The target is a STAS-like domain-containing protein from Alphaproteobacteria, possibly just one domain of it.

Target sequence: MNTVVFSIAKDFSPHPGPRYAKQGANSGESLRQHLMKILRDHPTKLLIDLDGTKGIGSSFLDEAFGGLVRSEHMSKNDLLNCFEFRSTLDPSYIVEIIDSINRAEPAATH

The binder is an antibody Fv with a heavy chain (HC) and a light chain (LC), each numbered sequentially.

Starting design: VH: QVQLVQSGAEVKKPGSSVKVSCKASGGTLRLYIISWVRQAPGQGLEWMGGIVPMLDVTNYAQKFQGRVTITADESTSTAYMELSSLRSEDTAVYYCARGSLFLPLGFDIWGQGTMVTVSS VL: DIQMTQSPSTLSASVGDRVTITCRASRDISKYLAWYQQKPGKAPKLLIYLASTLQSGVPSRFSGSGSGTEFTLTISSLQPDDFATYYCQQRYNRLLLTFGGGTKVEIK

Predicted complex (target, then binder):
Amino acid sequence: MNTVVFSIAKDFSPHPGPRYAKQGANSGESLRQHLMKILRDHPTKLLIDLDGTKGIGSSFLDEAFGGLVRSEHMSKNDLLNCFEFRSTLDPSYIVEIIDSINRAEPAATH
Amino acid sequence: QVQLVQSGAEVKKPGSSVKVSCKASGGTLRLYIISWVRQAPGQGLEWMGGIVPMLDVTNYAQKFQGRVTITADESTSTAYMELSSLRSEDTAVYYCARGSLFLPLGFDIWGQGTMVTVSS
Amino acid sequence: DIQMTQSPSTLSASVGDRVTITCRASRDISKYLAWYQQKPGKAPKLLIYLASTLQSGVPSRFSGSGSGTEFTLTISSLQPDDFATYYCQQRYNRLLLTFGGGTKVEIK
Repeated sequence: MNTVVFSIAKDFSPHPGPRYAKQGANSGESLRQHLMKILRDHPTKLLIDLDGTKGIGSSFLDEAFGGLVRSEHMSKNDLLNCFEFRSTLDPSYIVEIIDSINRAEPAATH
Repeated sequence: QVQLVQSGAEVKKPGSSVKVSCKASGGTLRLYIISWVRQAPGQGLEWMGGIVPMLDVTNYAQKFQGRVTITADESTSTAYMELSSLRSEDTAVYYCARGSLFLPLGFDIWGQGTMVTVSS
Repeated sequence: DIQMTQSPSTLSASVGDRVTITCRASRDISKYLAWYQQKPGKAPKLLIYLASTLQSGVPSRFSGSGSGTEFTLTISSLQPDDFATYYCQQRYNRLLLTFGGGTKVEIK
């Protein structure tokens, strides 16, 4: 099984937007939903490349990646097994992503 | 720059426990996985388990499940490995090593190793 | 559990020889393989990660290849500093790692 490289700038948008789709285009919610579709259609590992955007908000990152735990109900172990992250131009995005994952709690399913 | 500095050699009796420390000097453990690897005299490398300190996620090799406990203290940038119910076969050099949390890059920094001798 | 089978266990060679070490995984691990060098009394040193990417500071005579289940480490022209034991390691799951049994490269 090969790793699929997903560039946010090239494969999603160079202008990541707000947290939720209802707030505007290119949302963290939209990215999360897109990534989950890729994983469901083609079981693989995803390397998320964060370089090359015009800036990424913390609420976007929290919804895209913290939302994997909250809304998609991935365990933190499964998330680490399915996703790899690269951000060489701005390493602070890596810190934002790990912080979002750390504080995320699964949403109630009832 | 970043070094992993381990606690000193230990001599233990069968049935006891040992706790080896691994301190990150000149850096932090926040964005890494810290693993423990042992090597008995004249033998190969054996992965024992690892911890993600930021997430408090641990996993262990099946062989050591139930005897090994790996922990971390972020405030002191120190990881610990405790092995209980020691036997003579546990005589080995114990290494800590770090790997990237998010990329499969291998162990780029290793501790100097801690010799643990189990003898009666 | 992913088992790693490394061969040969011991290899005798002369300075200048081309040396090839093989590592086989019990299941497909893509390119998630690392190679380490270890000298007596020392911690292992990372040589190669992701099957073929050379770690910074490692001489270019070292190369790695393979994907899936079969991997090789090649030393194109063995130097005196290269007499050591070499280990492969699968890294498919970063929290469940496995080393090969090692290959000792010694003077012929």

The site spans a helical face (including L80, N81, I94, I98, D99, I101 and N102), strand residues (including K45, L47 and F83 to F85) and the N-terminal M1 to T3. Binder residues always carry HC or LC, and all others belong to the target. Every structure and outcome here comes from a computational model, and none has been verified by measurement. Each candidate is made from, and compared with, the incumbent, the best design so far.

## Candidate 1: HC M54E

Q: What is the predicted effect of HC M54E on binding?

A: Positive. In CDR-H2, the methionine rests against I98. Glutamate keeps that contact but brings a negative charge close to D99, which would normally be unfavorable. Elsewhere, LC Y32 gains a contact with E84. These changes do not clearly explain the improvement. The swap is carried forward.

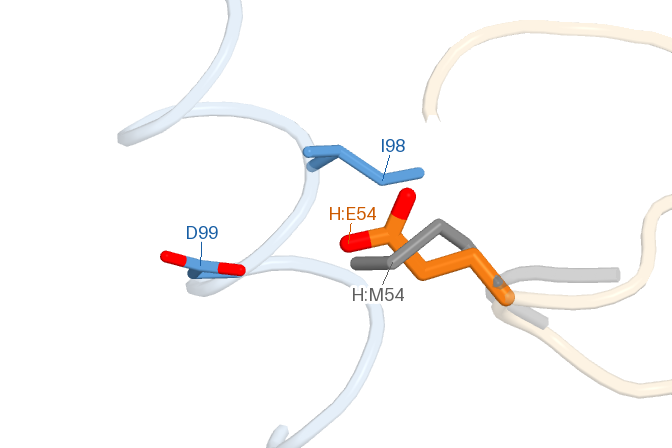
HC M54E beside I98 and D99, with the old side chain gray, the new one orange and target residues blue. Here and below, any dashes link polar atoms that lie close in one sampled model; the description keeps to bonds found in a majority of the models.

## Candidate 2: LC S30L

Q: Is the LC S30L version expected to bind better than the incumbent?

A: No, they are about on par. The CDR-L1 serine hydrogen-bonds to the backbone of M1. Leucine has no hydroxyl and leans on N2 instead, while LC D28 also loses its hydrogen bond to M1. The new packing may roughly offset the lost bonds. The incumbent stays.

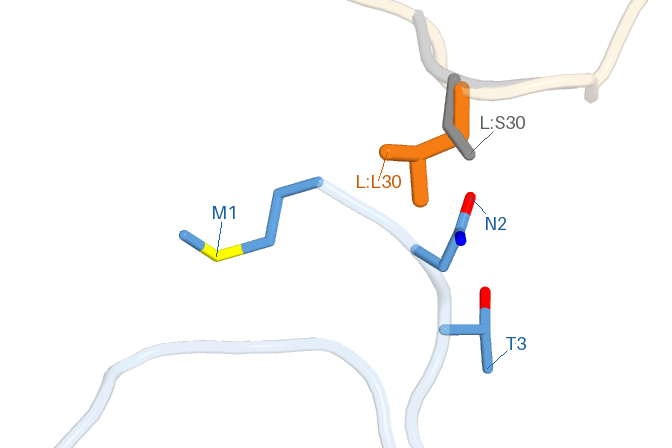
LC S30L with M1, N2 and T3.

## Candidate 3: LC N93R

Q: Would the LC N93R variant be predicted to bind less well than the incumbent?

A: Yes, far less well. The CDR-L3 asparagine sits against N81, and with arginine the model finds no reliable placement for the antibody. A long, charged side chain may fit poorly where a compact, neutral one lay. The swap is dropped.

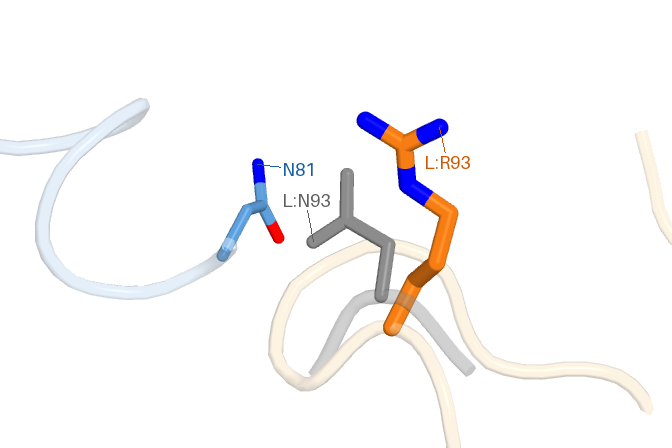
LC N93R next to N81.

## Candidate 4: HC L31N and HC F102E

Q: True or false: HC L31N with HC F102E strengthens predicted binding.

A: False; it becomes much weaker. HC L31 in CDR-H1 covers I94 and I98. HC F102 in CDR-H3 nestles among L80, F85, I94, I97 and I98, and its backbone hydrogen-bonds to that of F85. The variant has no dependable bound structure. Polar groups probably suit this greasy patch badly, though neither swap can be blamed separately. Both are discarded.

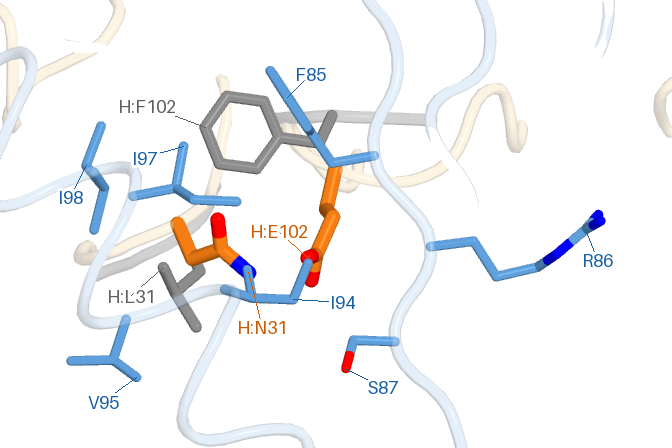
HC F102E and HC L31N laid onto the earlier design's pose, near F85, I94, I97 and I98.

## Candidate 5: HC F102Y

Q: What does HC F102Y do to modelled binding?

A: The effect is strongly negative. Tyrosine keeps the ring that lies among L80, F85 and the isoleucines, adding only a hydroxyl, yet the model can no longer place the binder with confidence. The pocket may lack either room or a hydrogen-bond partner for a polar group. HC F102 stays.

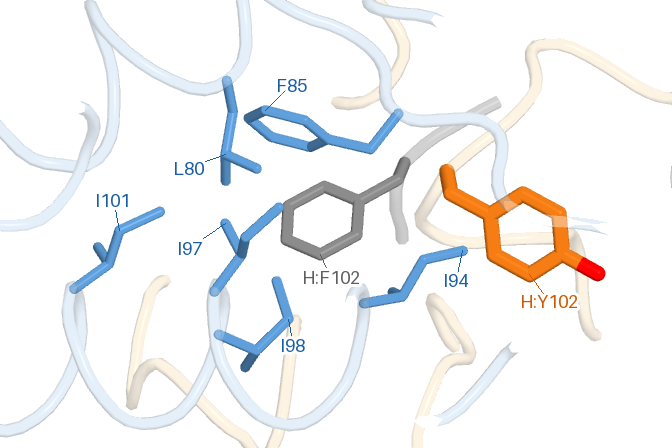
HC F102Y among L80, F85, I94, I97, I98 and I101.

## Candidate 6: HC L31P and HC L55F

Q: Do HC L31P and HC L55F together make a better predicted binder?

A: No, a far poorer one. HC L31 contacts I94 and I98, while HC L55 in CDR-H2 lies across I98, I101 and N102. With both replaced, no convincing complex emerges. Proline could distort its loop and phenylalanine could crowd the helix, but their effects cannot be separated. Neither is kept.

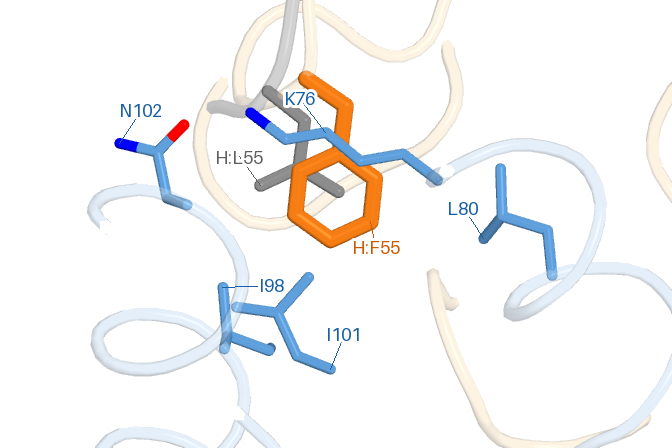
HC L55F near K76, L80, I98, I101 and N102.

## Candidate 7: HC L103S

Q: Should HC L103S be expected to bind less well than the incumbent?

A: Yes, by a wide margin. This CDR-H3 leucine only grazes L47, E84 and F85. Serine makes no consistent target contact, and the salt bridge from LC R94 to E84 disappears. The leucine's light contacts hardly explain so large a drop, so it may also help shape the loop. The incumbent stands.

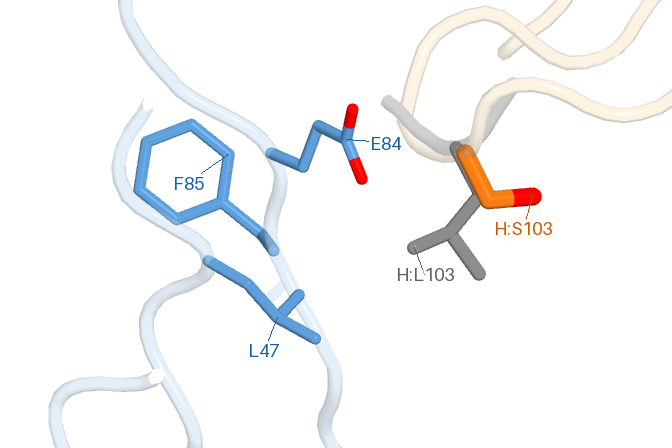
HC L103S with L47, E84 and F85.

## Candidate 8: HC L55V and HC V57L

Q: True or false: HC L55V with HC V57L tightens binding in the model.

A: False; predicted binding falls sharply. HC L55 reaches I98, I101 and N102, whereas HC V57, also in CDR-H2, just brushes K76 and N77. After the exchange, the binding arrangement is uncertain. Both positions remain hydrophobic, which suggests that shape matters, although either swap could be responsible. The pair is dropped.

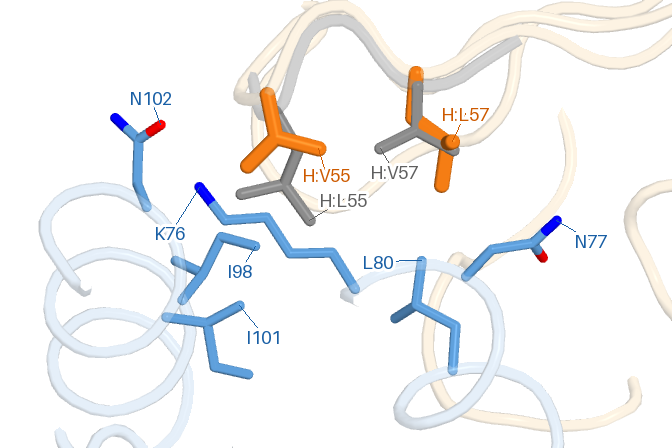
HC L55V and HC V57L laid onto the earlier design's pose, near K76, N77, L80, I98, I101 and N102.

## Candidate 9: HC L103V

Q: How does HC L103V affect predicted binding?

A: Very negatively. Leucine's faint contact with L47, E84 and F85 gives way to a complex the model cannot settle. Valine is nonpolar yet fares badly, as serine does, so hydrophobicity alone seems insufficient. Both are shorter than leucine, whose reach may be what counts. HC L103 remains.

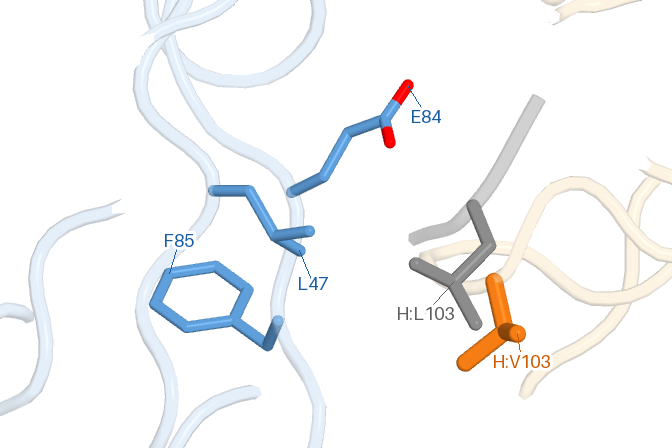
HC L103V with L47, E84 and F85.

## Candidate 10: LC Y32N and LC N93H

Q: Is the version with LC Y32N and LC N93H a better binder in the model?

A: No, it is much poorer. LC Y32 in CDR-L1 hydrogen-bonds to T3 and E84 and lies against K45 and E84, while LC N93 meets N81. No trustworthy pose remains. Asparagine is probably too short to replace the tyrosine, and histidine may crowd N81, but the share of each is unknown. Neither goes forward.

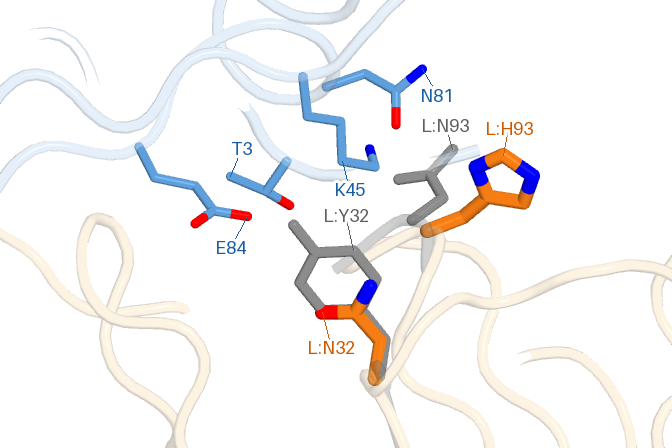
LC Y32N and LC N93H laid onto the earlier design's pose, with T3, K45, N81 and E84.

## Candidate 11: HC V52E

Q: Is HC V52E predicted to bind less well than the incumbent?

A: Yes, much less well. The CDR-H2 valine makes only glancing contact with L80, but with glutamate the antibody's position becomes unclear. A likely cost is shielding a charge from water beside a hydrophobic surface. The valine is retained.

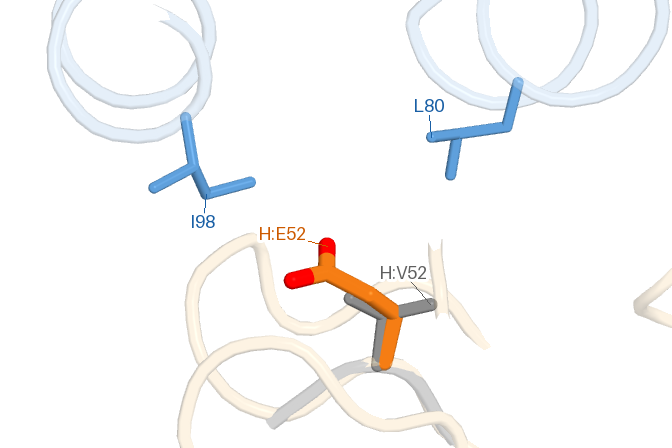
HC V52E laid onto the earlier design's pose, near L80 and I98.

## Candidate 12: HC F102H

Q: True or false: HC F102H improves computed binding.

A: False; it weakens greatly. Histidine offers a smaller, polar ring in place of the one contacting L80, F85, I94, I97 and I98, and yields no credible docking. Together with the tyrosine and glutamate variants, this suggests that the pocket needs a wholly nonpolar side chain. The incumbent is unchanged.

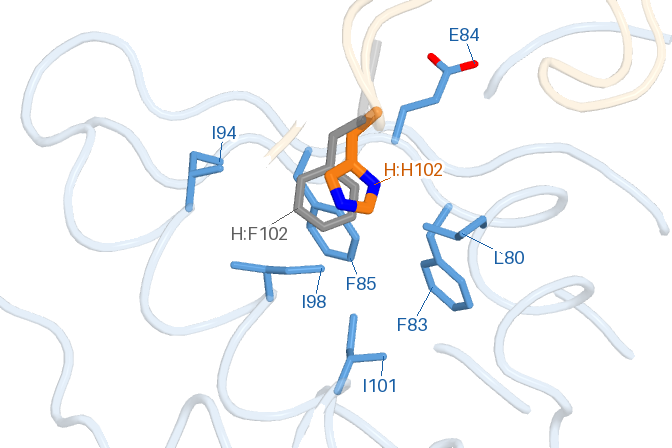
HC F102H laid onto the earlier design's pose, near L80, F85, I94, I98 and I101.

## Candidate 13: HC P104H

Q: What is the expected effect of HC P104H on binding?

A: Strongly negative. The CDR-H3 proline rests on E84. Histidine keeps that contact and adds a hydrogen bond to E84, and HC V57 now presses against K76. However, HC F102 loses its backbone bond to F85, and LC Y32 loses both its bond and its packing with E84. The bulky ring apparently gains one bond by disturbing its neighbors. The swap is set aside.

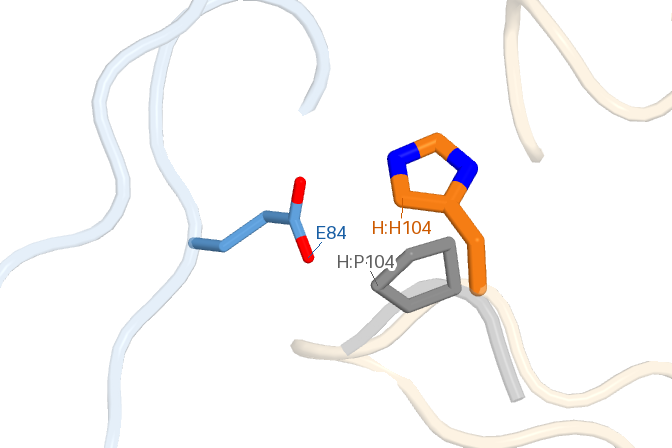
HC P104H beside E84.

## Candidate 14: LC Y32I

Q: Does LC Y32I give a better predicted binder than the incumbent?

A: No, a far weaker one. Isoleucine has neither the hydroxyl for bonding to T3 and E84 nor the flat ring that lies along K45, and the model loses confidence in the complex. Since the asparagine-containing variant also fares badly, the position probably needs reach and hydrogen bonding together. LC Y32 stays.

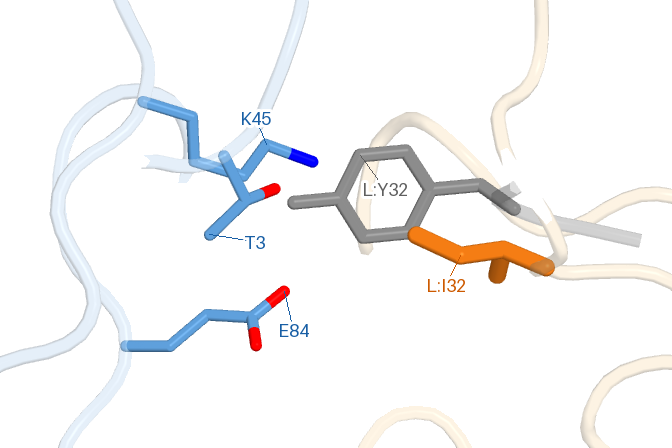
LC Y32I with T3, K45 and E84.

## Candidate 15: HC E54R and HC P104N

Q: Would HC E54R with HC P104N be expected to bind less well than the incumbent?

A: No, it is predicted to bind better. Arginine preserves the I98 contact and turns the like-charge pairing with D99 into a salt bridge. Asparagine replaces proline's packing on E84 with a backbone hydrogen bond to it. Meanwhile HC L55 loses contact with I98, and HC F102 with L80 and I98. The polar gains plausibly outweigh these losses, but neither swap can take the credit alone. Both are carried forward.

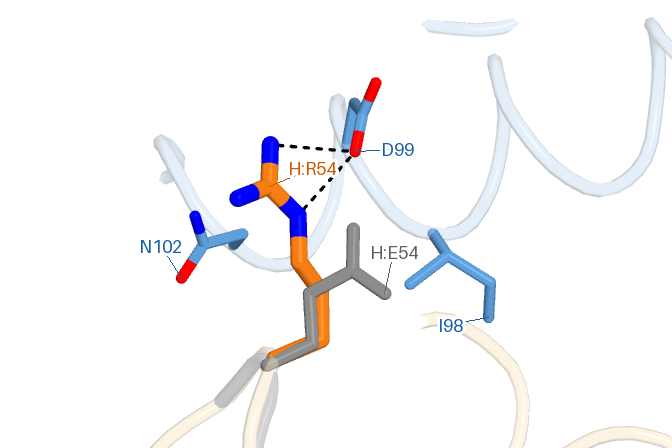
HC E54R with I98, D99 and N102.

## Candidate 16: LC S30L

Q: True or false: LC S30L strengthens the current incumbent's predicted binding.

A: True, it improves. Serine's hydrogen bond to the M1 backbone is again given up, but leucine now lies against both M1 and N2, and HC L103 gains firm contact with F85. This fuller packing may explain why a swap that was neutral in candidate 2 helps alongside HC R54 and HC N104. It is kept.

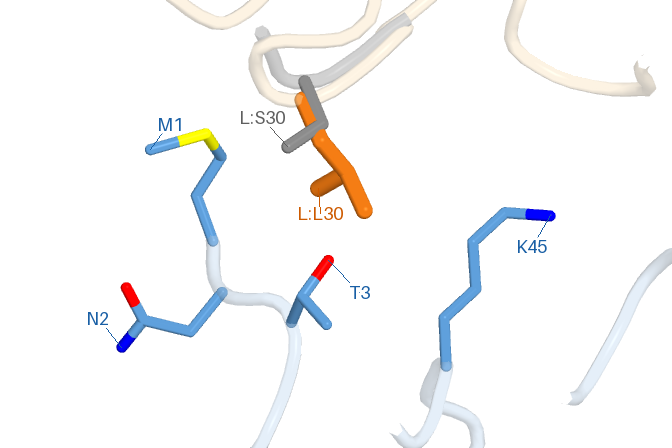
LC S30L with M1, N2, T3 and K45.

## What this target wants

Candidate 16 is the best design overall. It differs from the start by HC M54R, HC P104N and LC S30L, and is predicted to bind far better, with a confidently modelled interface.

Final design: VH: QVQLVQSGAEVKKPGSSVKVSCKASGGTLRLYIISWVRQAPGQGLEWMGGIVPRLDVTNYAQKFQGRVTITADESTSTAYMELSSLRSEDTAVYYCARGSLFLNLGFDIWGQGTMVTVSS VL: DIQMTQSPSTLSASVGDRVTITCRASRDILKYLAWYQQKPGKAPKLLIYLASTLQSGVPSRFSGSGSGTEFTLTISSLQPDDFATYYCQQRYNRLLLTFGGGTKVEIK

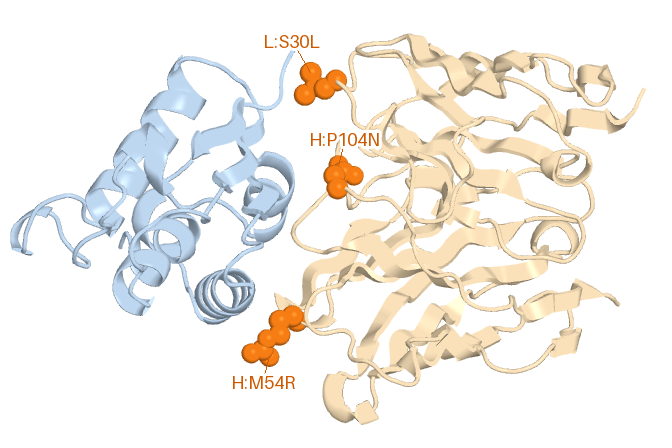
The whole final complex, with the target pale blue, the binder pale orange and side chains that differ from the start as orange spheres.

On the hydrophobic face, the predictions favor HC F102 against F85 and I94, with its backbone bonded to F85. Leucines at HC 31, 55, 101 and 103 complete the cover over L80, F85, I98, I101 and N102. At the rim, HC R30 and HC R54 form salt bridges with D99, although the earlier gain with glutamate shows that charge alone does not explain HC 54.

Along the strands, the favored design uses hydrogen bonds: HC N104 to E84, LC Y32 to T3 and E84, LC Y92 to K45, and LC R94 to the backbones of L80 and F83. A compact LC N93 suits N81, and leucine at LC 30 helps at the N-terminus in the final heavy-chain setting.

The predictions argue against polar groups at HC 102, glutamate at HC 52, shorter side chains at HC 103, histidine at HC 104, arginine at LC 93 and loss of the tyrosine at LC 32. They also favor caution with residues that scarcely reach the target, and with any new bond that costs its neighbors theirs.